Side-chain preferences of a minibinder against a CobQ/CobB/MinD/ParA domain protein

The target was a CobQ/CobB/MinD/ParA nucleotide binding domain-containing protein from Pseudomonadota.

Target sequence: MVTVLVLNNKGGCGKTTIATNLASCFASKGRQTILFDLDRQRSSVHWLDQRAEWRNKITAESAWSQRRFPPGTEWVIMDAPAQIQDIELQGLLNRVDIMLIPVLPSPIDIRAAADFIGQLILDGKIQHRDSRMGIIANRLRERTHVSQKLLKFLNSLSIPMVAQLRDTQNYLHAAERGIGIFEMEPALVKQDLAQWQGLVRWLERRQQTEATRQSIQQSPIPV

Starting binder: MGYLKKFLDKVYKEGTFGTEEAFQRFKSLFHRMFDGINFNDDELREWFKFFYDGDEATAKANQ

This is the structural model for those sequences.
């Protein structure tokens, strides 16, 4: 079992879009997947309400406060709360295997991401080269100055940039149907699928590494 | 509030942006946050200006 936390303490960065697309990606591959919505707006739960029953199943969790996940669970995707408190953050970071941080191409969002990551390091919550972290450049618009600044900043970090995702209506269209990019007609989302492949491979490689550690160290994430 | 945000607000409040002292404090903070970051001093000065100009206190004052 691998737990993936999608977080940024700045709202509106696309956390729910990343979480729902990862959950639907692994579910579409036949993986037993839980989507854990920690956000008060419950956007991931509303997304699941739109999902047709014939689609690959994703188990929704939001408030069950369980100590253990069902046997055979392969992926737990967690959509972190907006404006997460320090003590709640520490509890989550102690329990997750992977952290994904989506960042938008704006001066405020770039500074907020730098501050968030740097604070985690300075407070001793993560290491400088913490192998659990991946950064996602999200909603990139081709040839904008601010998109170039974002990519330059993220490329300068020791933390890997695991995806560069374009700004497209395809994510909205998928969300309206309770699906993700990997469940849309491939010809319509060919570029987006290509942008996700590196992230999915990066996660799957870490699944092989984390599976052994989970059997003796990890407990279920409380709510 | 994060350390970088607090630092930028303090630089604005003290009126010290553009001083060598403020830059050296920025550089020290930034390297503590991101060990091994591959920016030279000229690039770090550009990032300092980028973050400072984008800070809410500074942006409001420049209207």
């Amino acid at each position: 079992m691998v737990t993936v936390l999608v977080l940024n303490n700045k709202g509106g960065c696309g956390k729910t879009t990343i979480a729902t697309n990862l959950a639907s990606c692994f579910a579409s591959k036949g993986r037993q997947t839980i989507l854990f919505d920690l956000d008060r707006q419950r956007s991931s739960v509303h997304w699941l309400d739109q999902r047709a029953e014939w689609r690959n199943k994703i188990t929704a969790e939001s408030a069950w406060s369980q100590r253990r996940f069902p046997p055979g669970t392969e992926w737990v995707i967690m959509d972190a709360p907006a404006q997460i408190q320090d003590i709640e953050l520490q509890g989550l970071l102690n329990r997750v295997d992977i952290m994904l941080i989506p960042v938008l191409p704006s001066p405020i969002d770039i500074r907020a991401a730098a501050d968030f990551i740097g604070q985690l390091i300075l407070d001793g919550k993560i290491q400088h080269r913490d192998s659990r972290m991946g950064i996602i450049a999200n909603r990139l618009r081709e040839r904008t100055h601010v998109s170039q600044k974002l990519l330059k900043f993220l490329n300068s970090l020791s933390i890997p940039m695991v995806a560069q995702l374009r700004d497209t209506q395809n994510y909205l269209h998928a969300a309206e149907r309770g699906i993700g990019i990997f469940e849309m007609e491939p010809a319509l989302v060919k570029q987006d699928l290509a942008q996700w492949q590196g992230l999915v491979r990066w996660l799957e490689r870490r699944q092989q590494t984390e599976a052994t550690r989970q059997s003796i160290q990890q407990s279920p994430i409380p709510v | 509030m994060g350390y970088l945000k607090k630092f930028l607000d303090k630089v604005y409040k003290e009126g010290t942006f553009g001083t060598e002292e403020a830059f050296q404090r920025f550089k020290s903070l930034f390297h503590r946050m991101f060990d091994g970051i591959n920016f030279n001093d000229d690039e770090l000065r550009e990032w300092f200006k980028f973050f400072y100009d984008g800070d809410e206190a500074t942006a409001k004052a420049n209207q």

All structures and binding effects described here were computed, and none was measured.

Round 1 tried K5Q/F34S. In the binder's first helix, K5 lay against the like-charged target R111, while loop residue F34 sat among target A114, I117, G118, F153 and L157. Computed binding went down, and the starting design was retained. Q5 kept a backbone hydrogen bond to target D115, but S34 only grazed the target. Emptying that hydrophobic pocket probably outweighed any relief of charge repulsion.

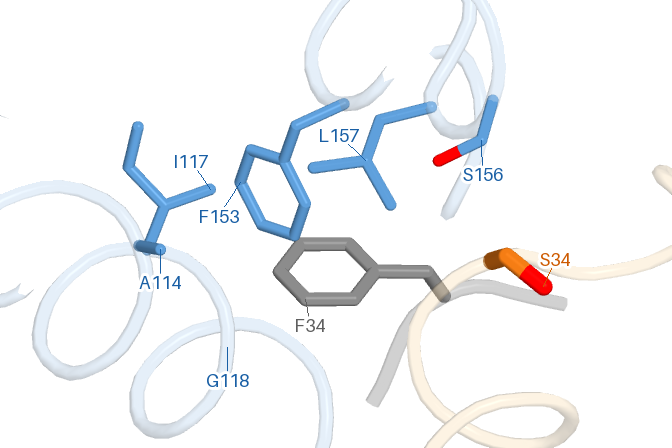
F34S, with the old side chain in gray, the new one in orange, and target A114, I117, G118, F153, S156 and L157 in blue. In every panel, a dashed line is a polar contact in that particular model; the description keeps to bonds found in a majority of the models.

Round 2 made G54S in the third helix, where the glycine had only brushed target I108. The modelled interface improved, and this became the best design so far. S54 rested against target P107, and binder F51 gained contact with target A114, suggesting that a small side chain filled space the glycine had left open.

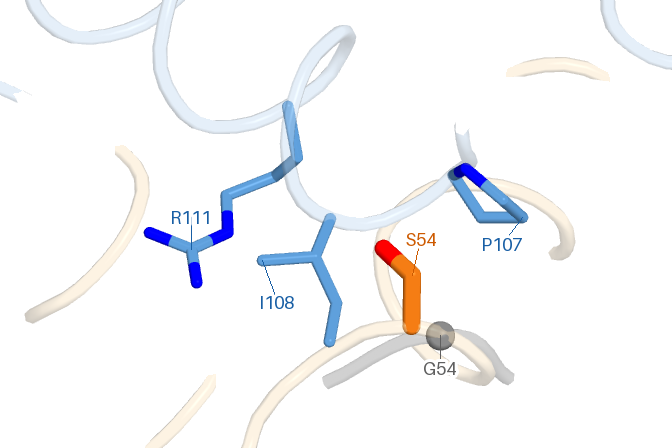
G54S beside target P107, I108 and R111.

Round 3 combined Y3Q/M33D. Binder Y3 had touched target Q119 and L122 and hydrogen-bonded to D123, while M33, in the second helix, covered target G118 and L122. The predicted effect was strongly negative, and both were dropped. The variant could not be placed reliably on the target. A plausible cause was the cost of putting a carboxylate against a nonpolar patch, although M33D was not tested alone.

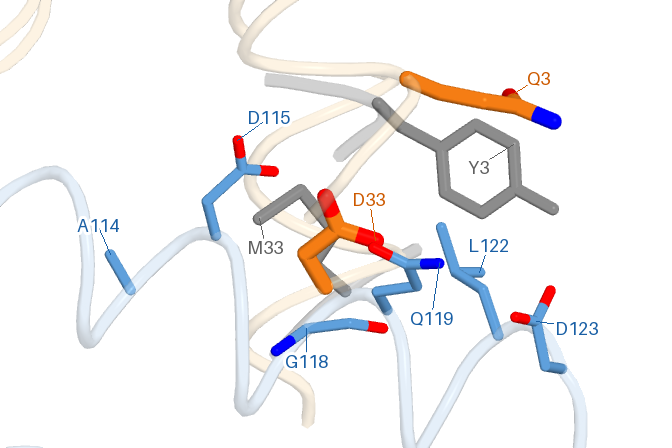
Y3Q/M33D laid onto the earlier design's pose, near target G118, Q119, L122 and D123.

Round 4 tested F50E in the third helix, replacing a ring that lay against target P107, I110 and K149. Computed binding fell sharply, so F50 stayed. No dependable binding geometry emerged. Glutamate could in principle pair with the lysine, but it probably could not replace the ring's packing against proline and isoleucine.

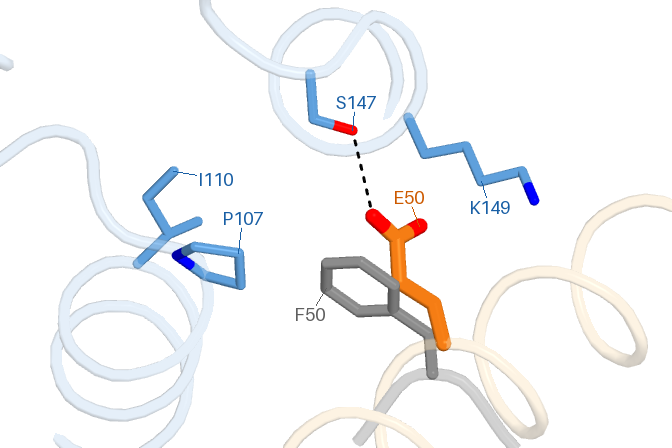
F50E with target P107, I110, S147 and K149.

Round 5 introduced G2N/L4R/E56D. Binder G2 had skimmed target D115 and Q119, L4 had leaned on D115 and bonded to it through the backbone, and E56 had just reached target R111. The set was expected to hurt badly and was discarded. With the binder's placement uncertain, no contacts explained the result, though an arginine near target R111 may have added repulsion.

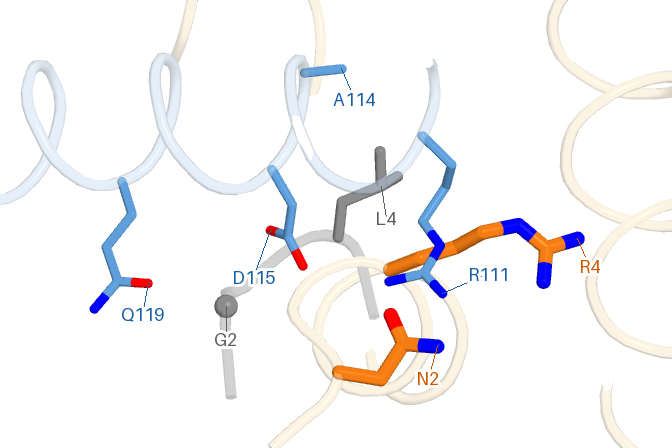
L4R and G2N laid onto the earlier design's pose, with target R111, A114, D115 and Q119.

Round 6 paired Y3V/L29F. The tyrosine had reached along target Q119, L122 and D123, whereas L29, in the second helix, hardly met L122. The modelled interface deteriorated, and neither was kept. V3 held on to target D115 and Q119 but lost L122 and D123, and F29 found no lasting partner. Valine's short, branched side chain may have suited this spot poorly.

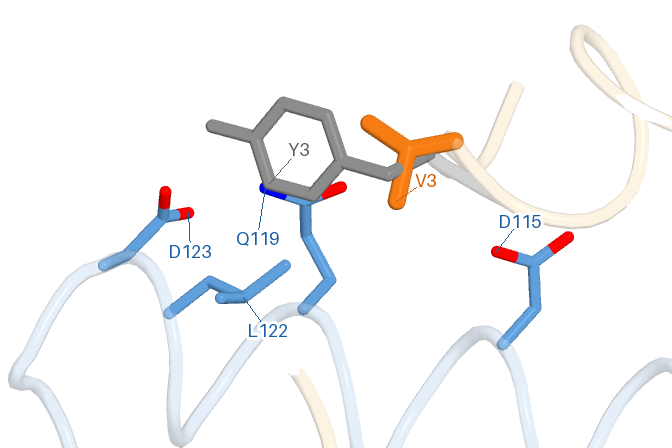
Y3V alongside target D115, Q119, L122 and D123.

Round 7 tried G2S/M33F, changing the glycine at the fringe of target D115 and Q119 and the methionine over G118 and L122. Computed binding dropped steeply, and the pair was set aside. The model gave no trustworthy arrangement. A rigid ring may not have fitted where flexible methionine did, but a cost from G2S could not be excluded.

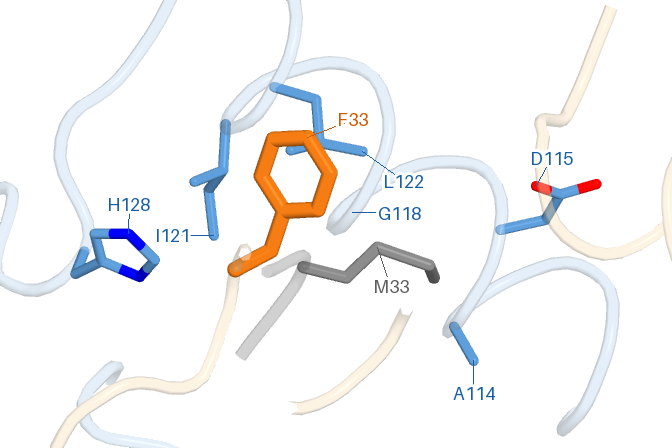
M33F laid onto the earlier design's pose, near target G118, I121, L122 and H128.

Round 8 made I37L/F50D/E56D. Loop residue I37 had touched target S156, F50 had covered target P107, I110 and K149, and E56 had been in marginal contact with target R111. The predicted effect was severely negative, leaving the best design so far unchanged. The binding mode was again unresolved. By analogy with F50E, the acid at position 50 was the leading suspect.

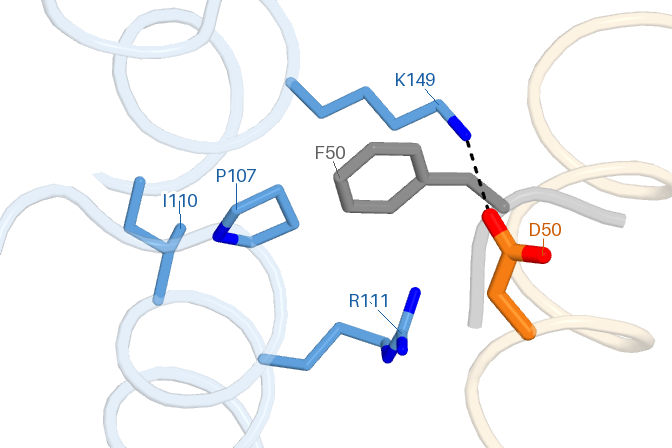
F50D among target P107, I110, R111 and K149.

Round 9 brought in G2S/D35P/W47F. Binder G2 had lightly met target D115 and Q119, loop residue D35 had made a backbone hydrogen bond with target H128, and W47, in the third helix, had lain across target K149, K152 and F153. Computed binding went down, and the set was not carried forward. S2 remained peripheral, P35 touched target I121 and H128 without the hydrogen bond, and F47 kept the tryptophan's partners. The smaller ring may have covered them less fully, but the contacts did not single out a cause.

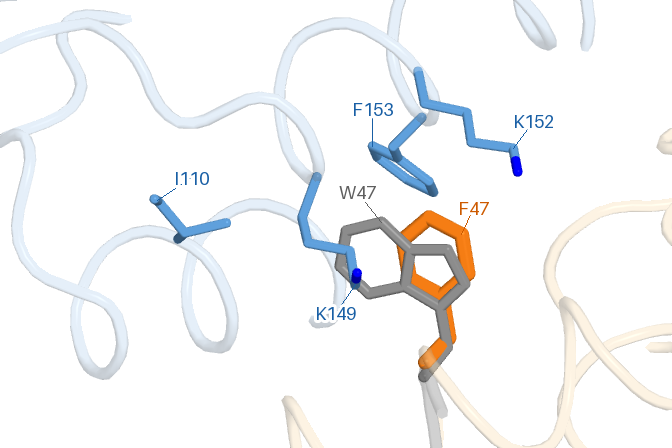
W47F against target I110, K149, K152 and F153.

Round 10 tested F30T/I37R. F30, in the second helix, had contacted target F153, and I37 had contacted target S156. The pair was expected to hurt and was left behind. T30 made no consistent contact, R37 came close to the like-charged target R129, and binder F34 also lost its hold on F153. Both thinner hydrophobic cover and repulsion probably contributed, despite a new salt bridge from binder E46 to target K149.

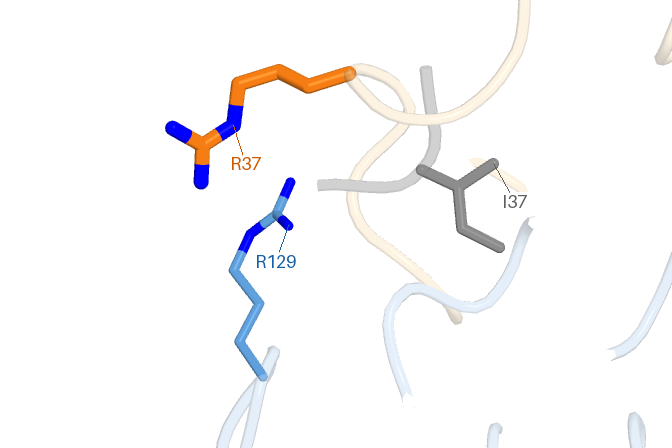
I37R near target R129, with the old binder laid onto the new pose.

Round 11 combined K5D/D35P. The lysine had sat near target R111 with its backbone bonded to D115, and the aspartate had rested on target H128. Computed binding went up, and both joined G54S in the best design so far. D5 formed a salt bridge with R111 and kept the backbone bond, despite lying close to the acidic D115. P35 stayed against H128, while binder L4 and F34 gained target A114 and I121, respectively. Turning repulsion into attraction was the likeliest explanation, though proline may also have steadied the loop.

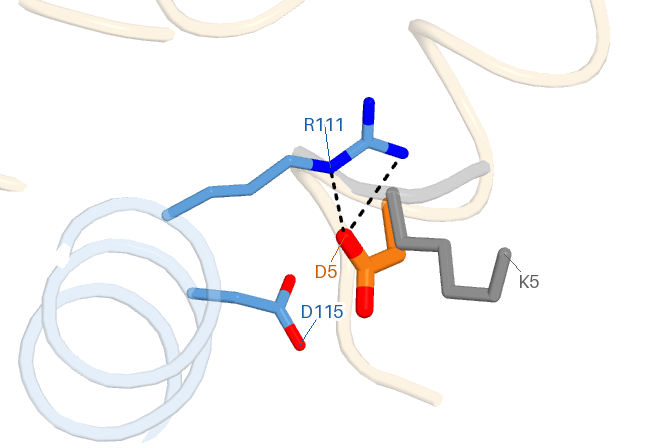
K5D with target R111 and D115.

Round 12 made L4M/W47D/F51D. Binder L4 had touched target A114 and D115, W47 had spanned target K149, K152 and F153, and F51, one helical turn along, had met target I110, R111 and A114. The modelled interface deteriorated drastically, and all three were rejected. No convincing complex was predicted, probably because two large aromatic side chains had become small, charged ones that are costly to bury.

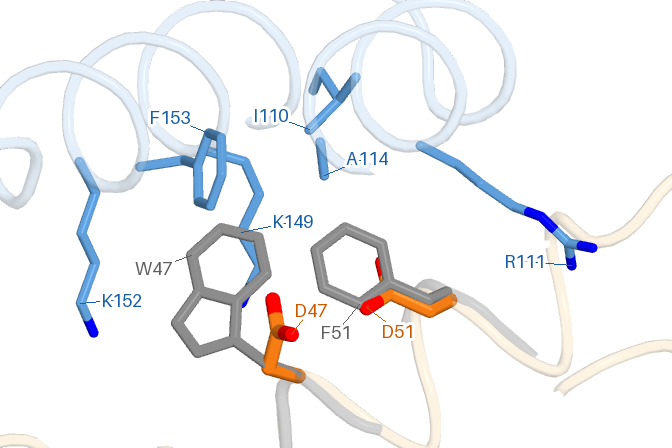
F51D and W47D laid onto the earlier design's pose, facing target I110, R111, A114, K149, K152 and F153.

Round 13 tried M1N/F50D. The binder's terminal methionine had scarcely touched target D115 and Q119, while F50 still covered target P107, I110 and K149. The predicted effect was negative, so neither was adopted. N1 had no stable partner, and D50 formed a salt bridge with K149 but gave up P107 and I110. The ion pair apparently did not repay the lost nonpolar contact, consistent with the earlier acids at this position.

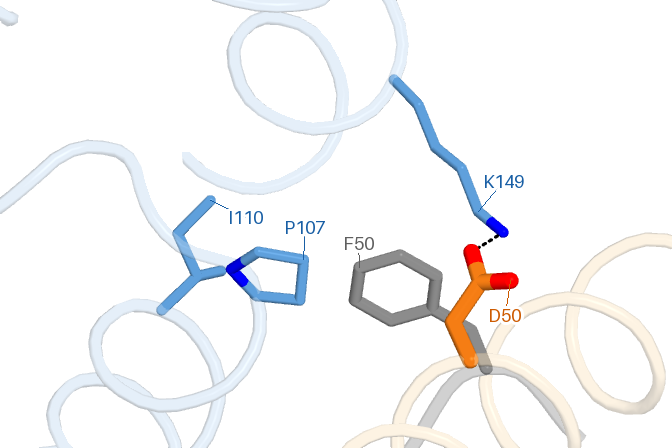
F50D beside target P107, I110 and K149.

Round 14 paired D5R/R32W. D5 had been salt-bridged to target R111, and R32, in the second helix, had only grazed target L122. Computed binding went far down, and the best design so far stood. W32 settled against L122, but R5 put a positive charge back beside R111, and binder G2 lost its backbone bonds to target D115 and Q119. This fitted a preference for negative charge at position 5, without isolating it.

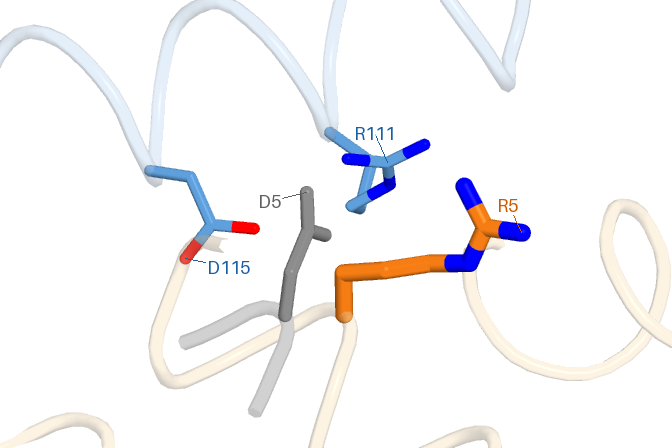
D5R next to target R111 and D115.

Round 15 tested R32K alone, at the same glancing contact with target L122. Computed binding was essentially unchanged, and arginine was retained. K32 did lie against L122, but one long, positive side chain seemed to serve about as well as another.

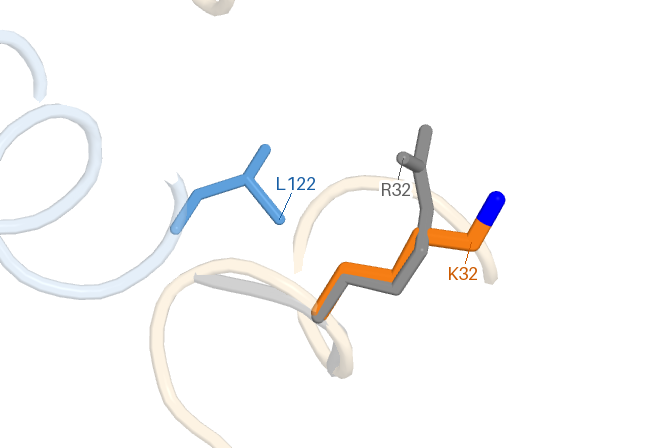
R32K near target L122.

Round 16 made Y3N, replacing the tyrosine that touched target Q119 and L122 and hydrogen-bonded to D115 and D123. The predicted effect was neutral, and Y3 stayed. N3 lost those bonds but still contacted Q119 and L122, with a backbone hydrogen bond to Q119. The ring and its link to D123 therefore looked dispensable, which also pointed toward M33D as the larger problem in round 3.

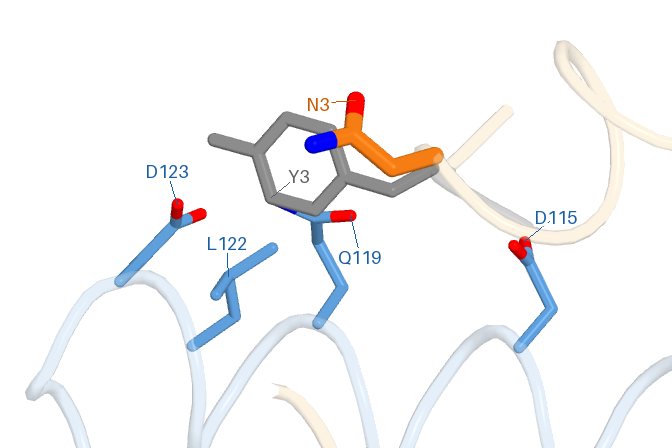
Y3N with target D115, Q119, L122 and D123.

Round 17 tried N40S at a binder loop position with no persistent target contact. The modelled interface held level, and the substitution was not taken up. S40 did not engage the target either, which probably explained why exchanging small polar residues mattered so little.

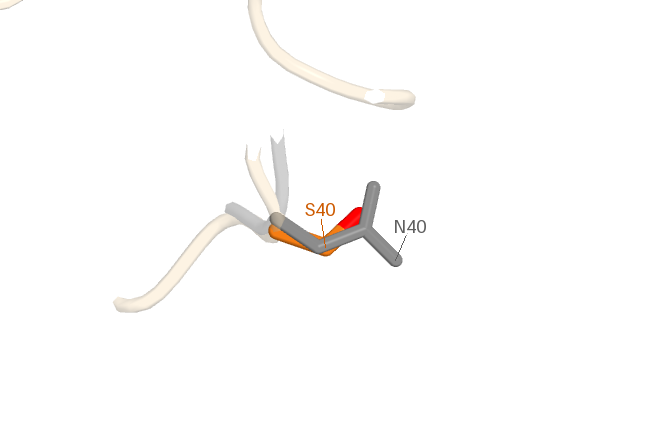
N40S, with no target residue close enough to be drawn.

Round 18 combined F30M/F39M/D55Y. Binder F30 had touched target F153, loop residue F39 had touched target S156, and D55, in the third helix, had rested on target R111. The set was expected to help and was kept. M30 largely withdrew from F153, while M39 reached both F153 and S156, and Y55 stayed against R111. The loop also gained backbone hydrogen bonds from binder P35 to target S158 and from binder N38 to target S156. The flexible methionines may have let it settle closer, but no single substitution could be credited.

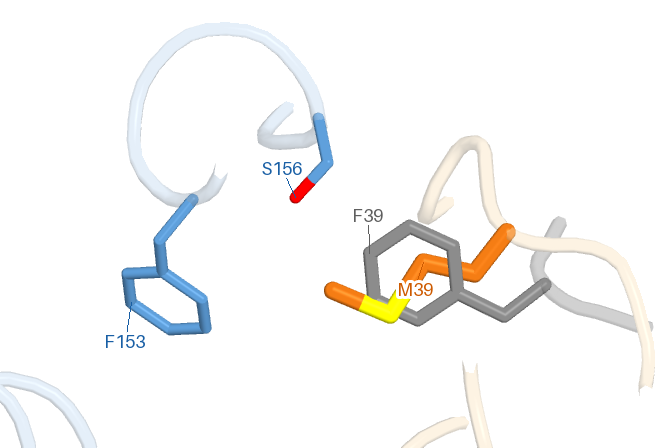
F39M against target F153 and S156.

The best design overall carried K5D/F30M/D35P/F39M/G54S/D55Y. Its computed binding was far above that of the start, and its interface was predicted with confidence.

Final binder: MGYLDKFLDKVYKEGTFGTEEAFQRFKSLMHRMFPGINMNDDELREWFKFFYDSYEATAKANQ

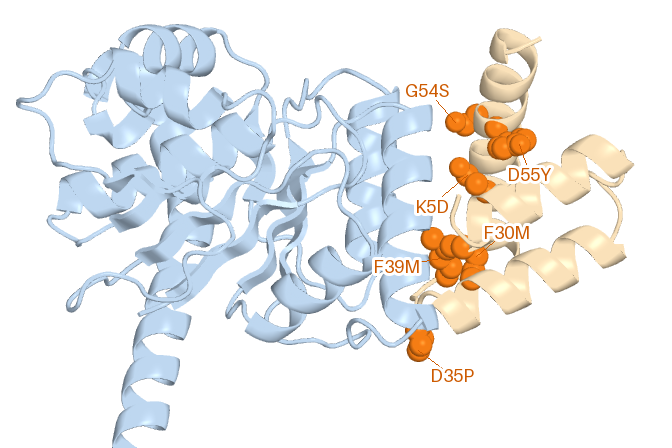
The whole final complex, with the target in pale blue, the binder in pale orange and the side chains that differ from the start as orange spheres.

Taken together, the predictions favored a hydrophobic center on the binder: F34 in the pocket lined by target A114, I117, I121, F153 and L157, and aromatic W47, F50 and F51 across the surface formed by target P107, I110, K149 and F153. Of these, only position 50 was changed on its own. Methionine appeared to suit position 33, over target G118, better than either an acid or a ring.

Around that center, the favored design directed the backbone at the start of its first helix toward target D115, offered target R111 an acid at position 5, and placed a serine at 54, which ended up hydrogen-bonded to target P107 and R111. A loop carrying P35 and M39 followed target H128 and S156 to S158, although those residues, like M30 and Y55, were supported only in combination. Binder positions 3, 32 and 40 tolerated asparagine, lysine and serine, respectively. The predictions argued against small polar or acidic replacements for the central aromatics, and against positive charge at binder positions 4, 5 or 37, near the target's arginines.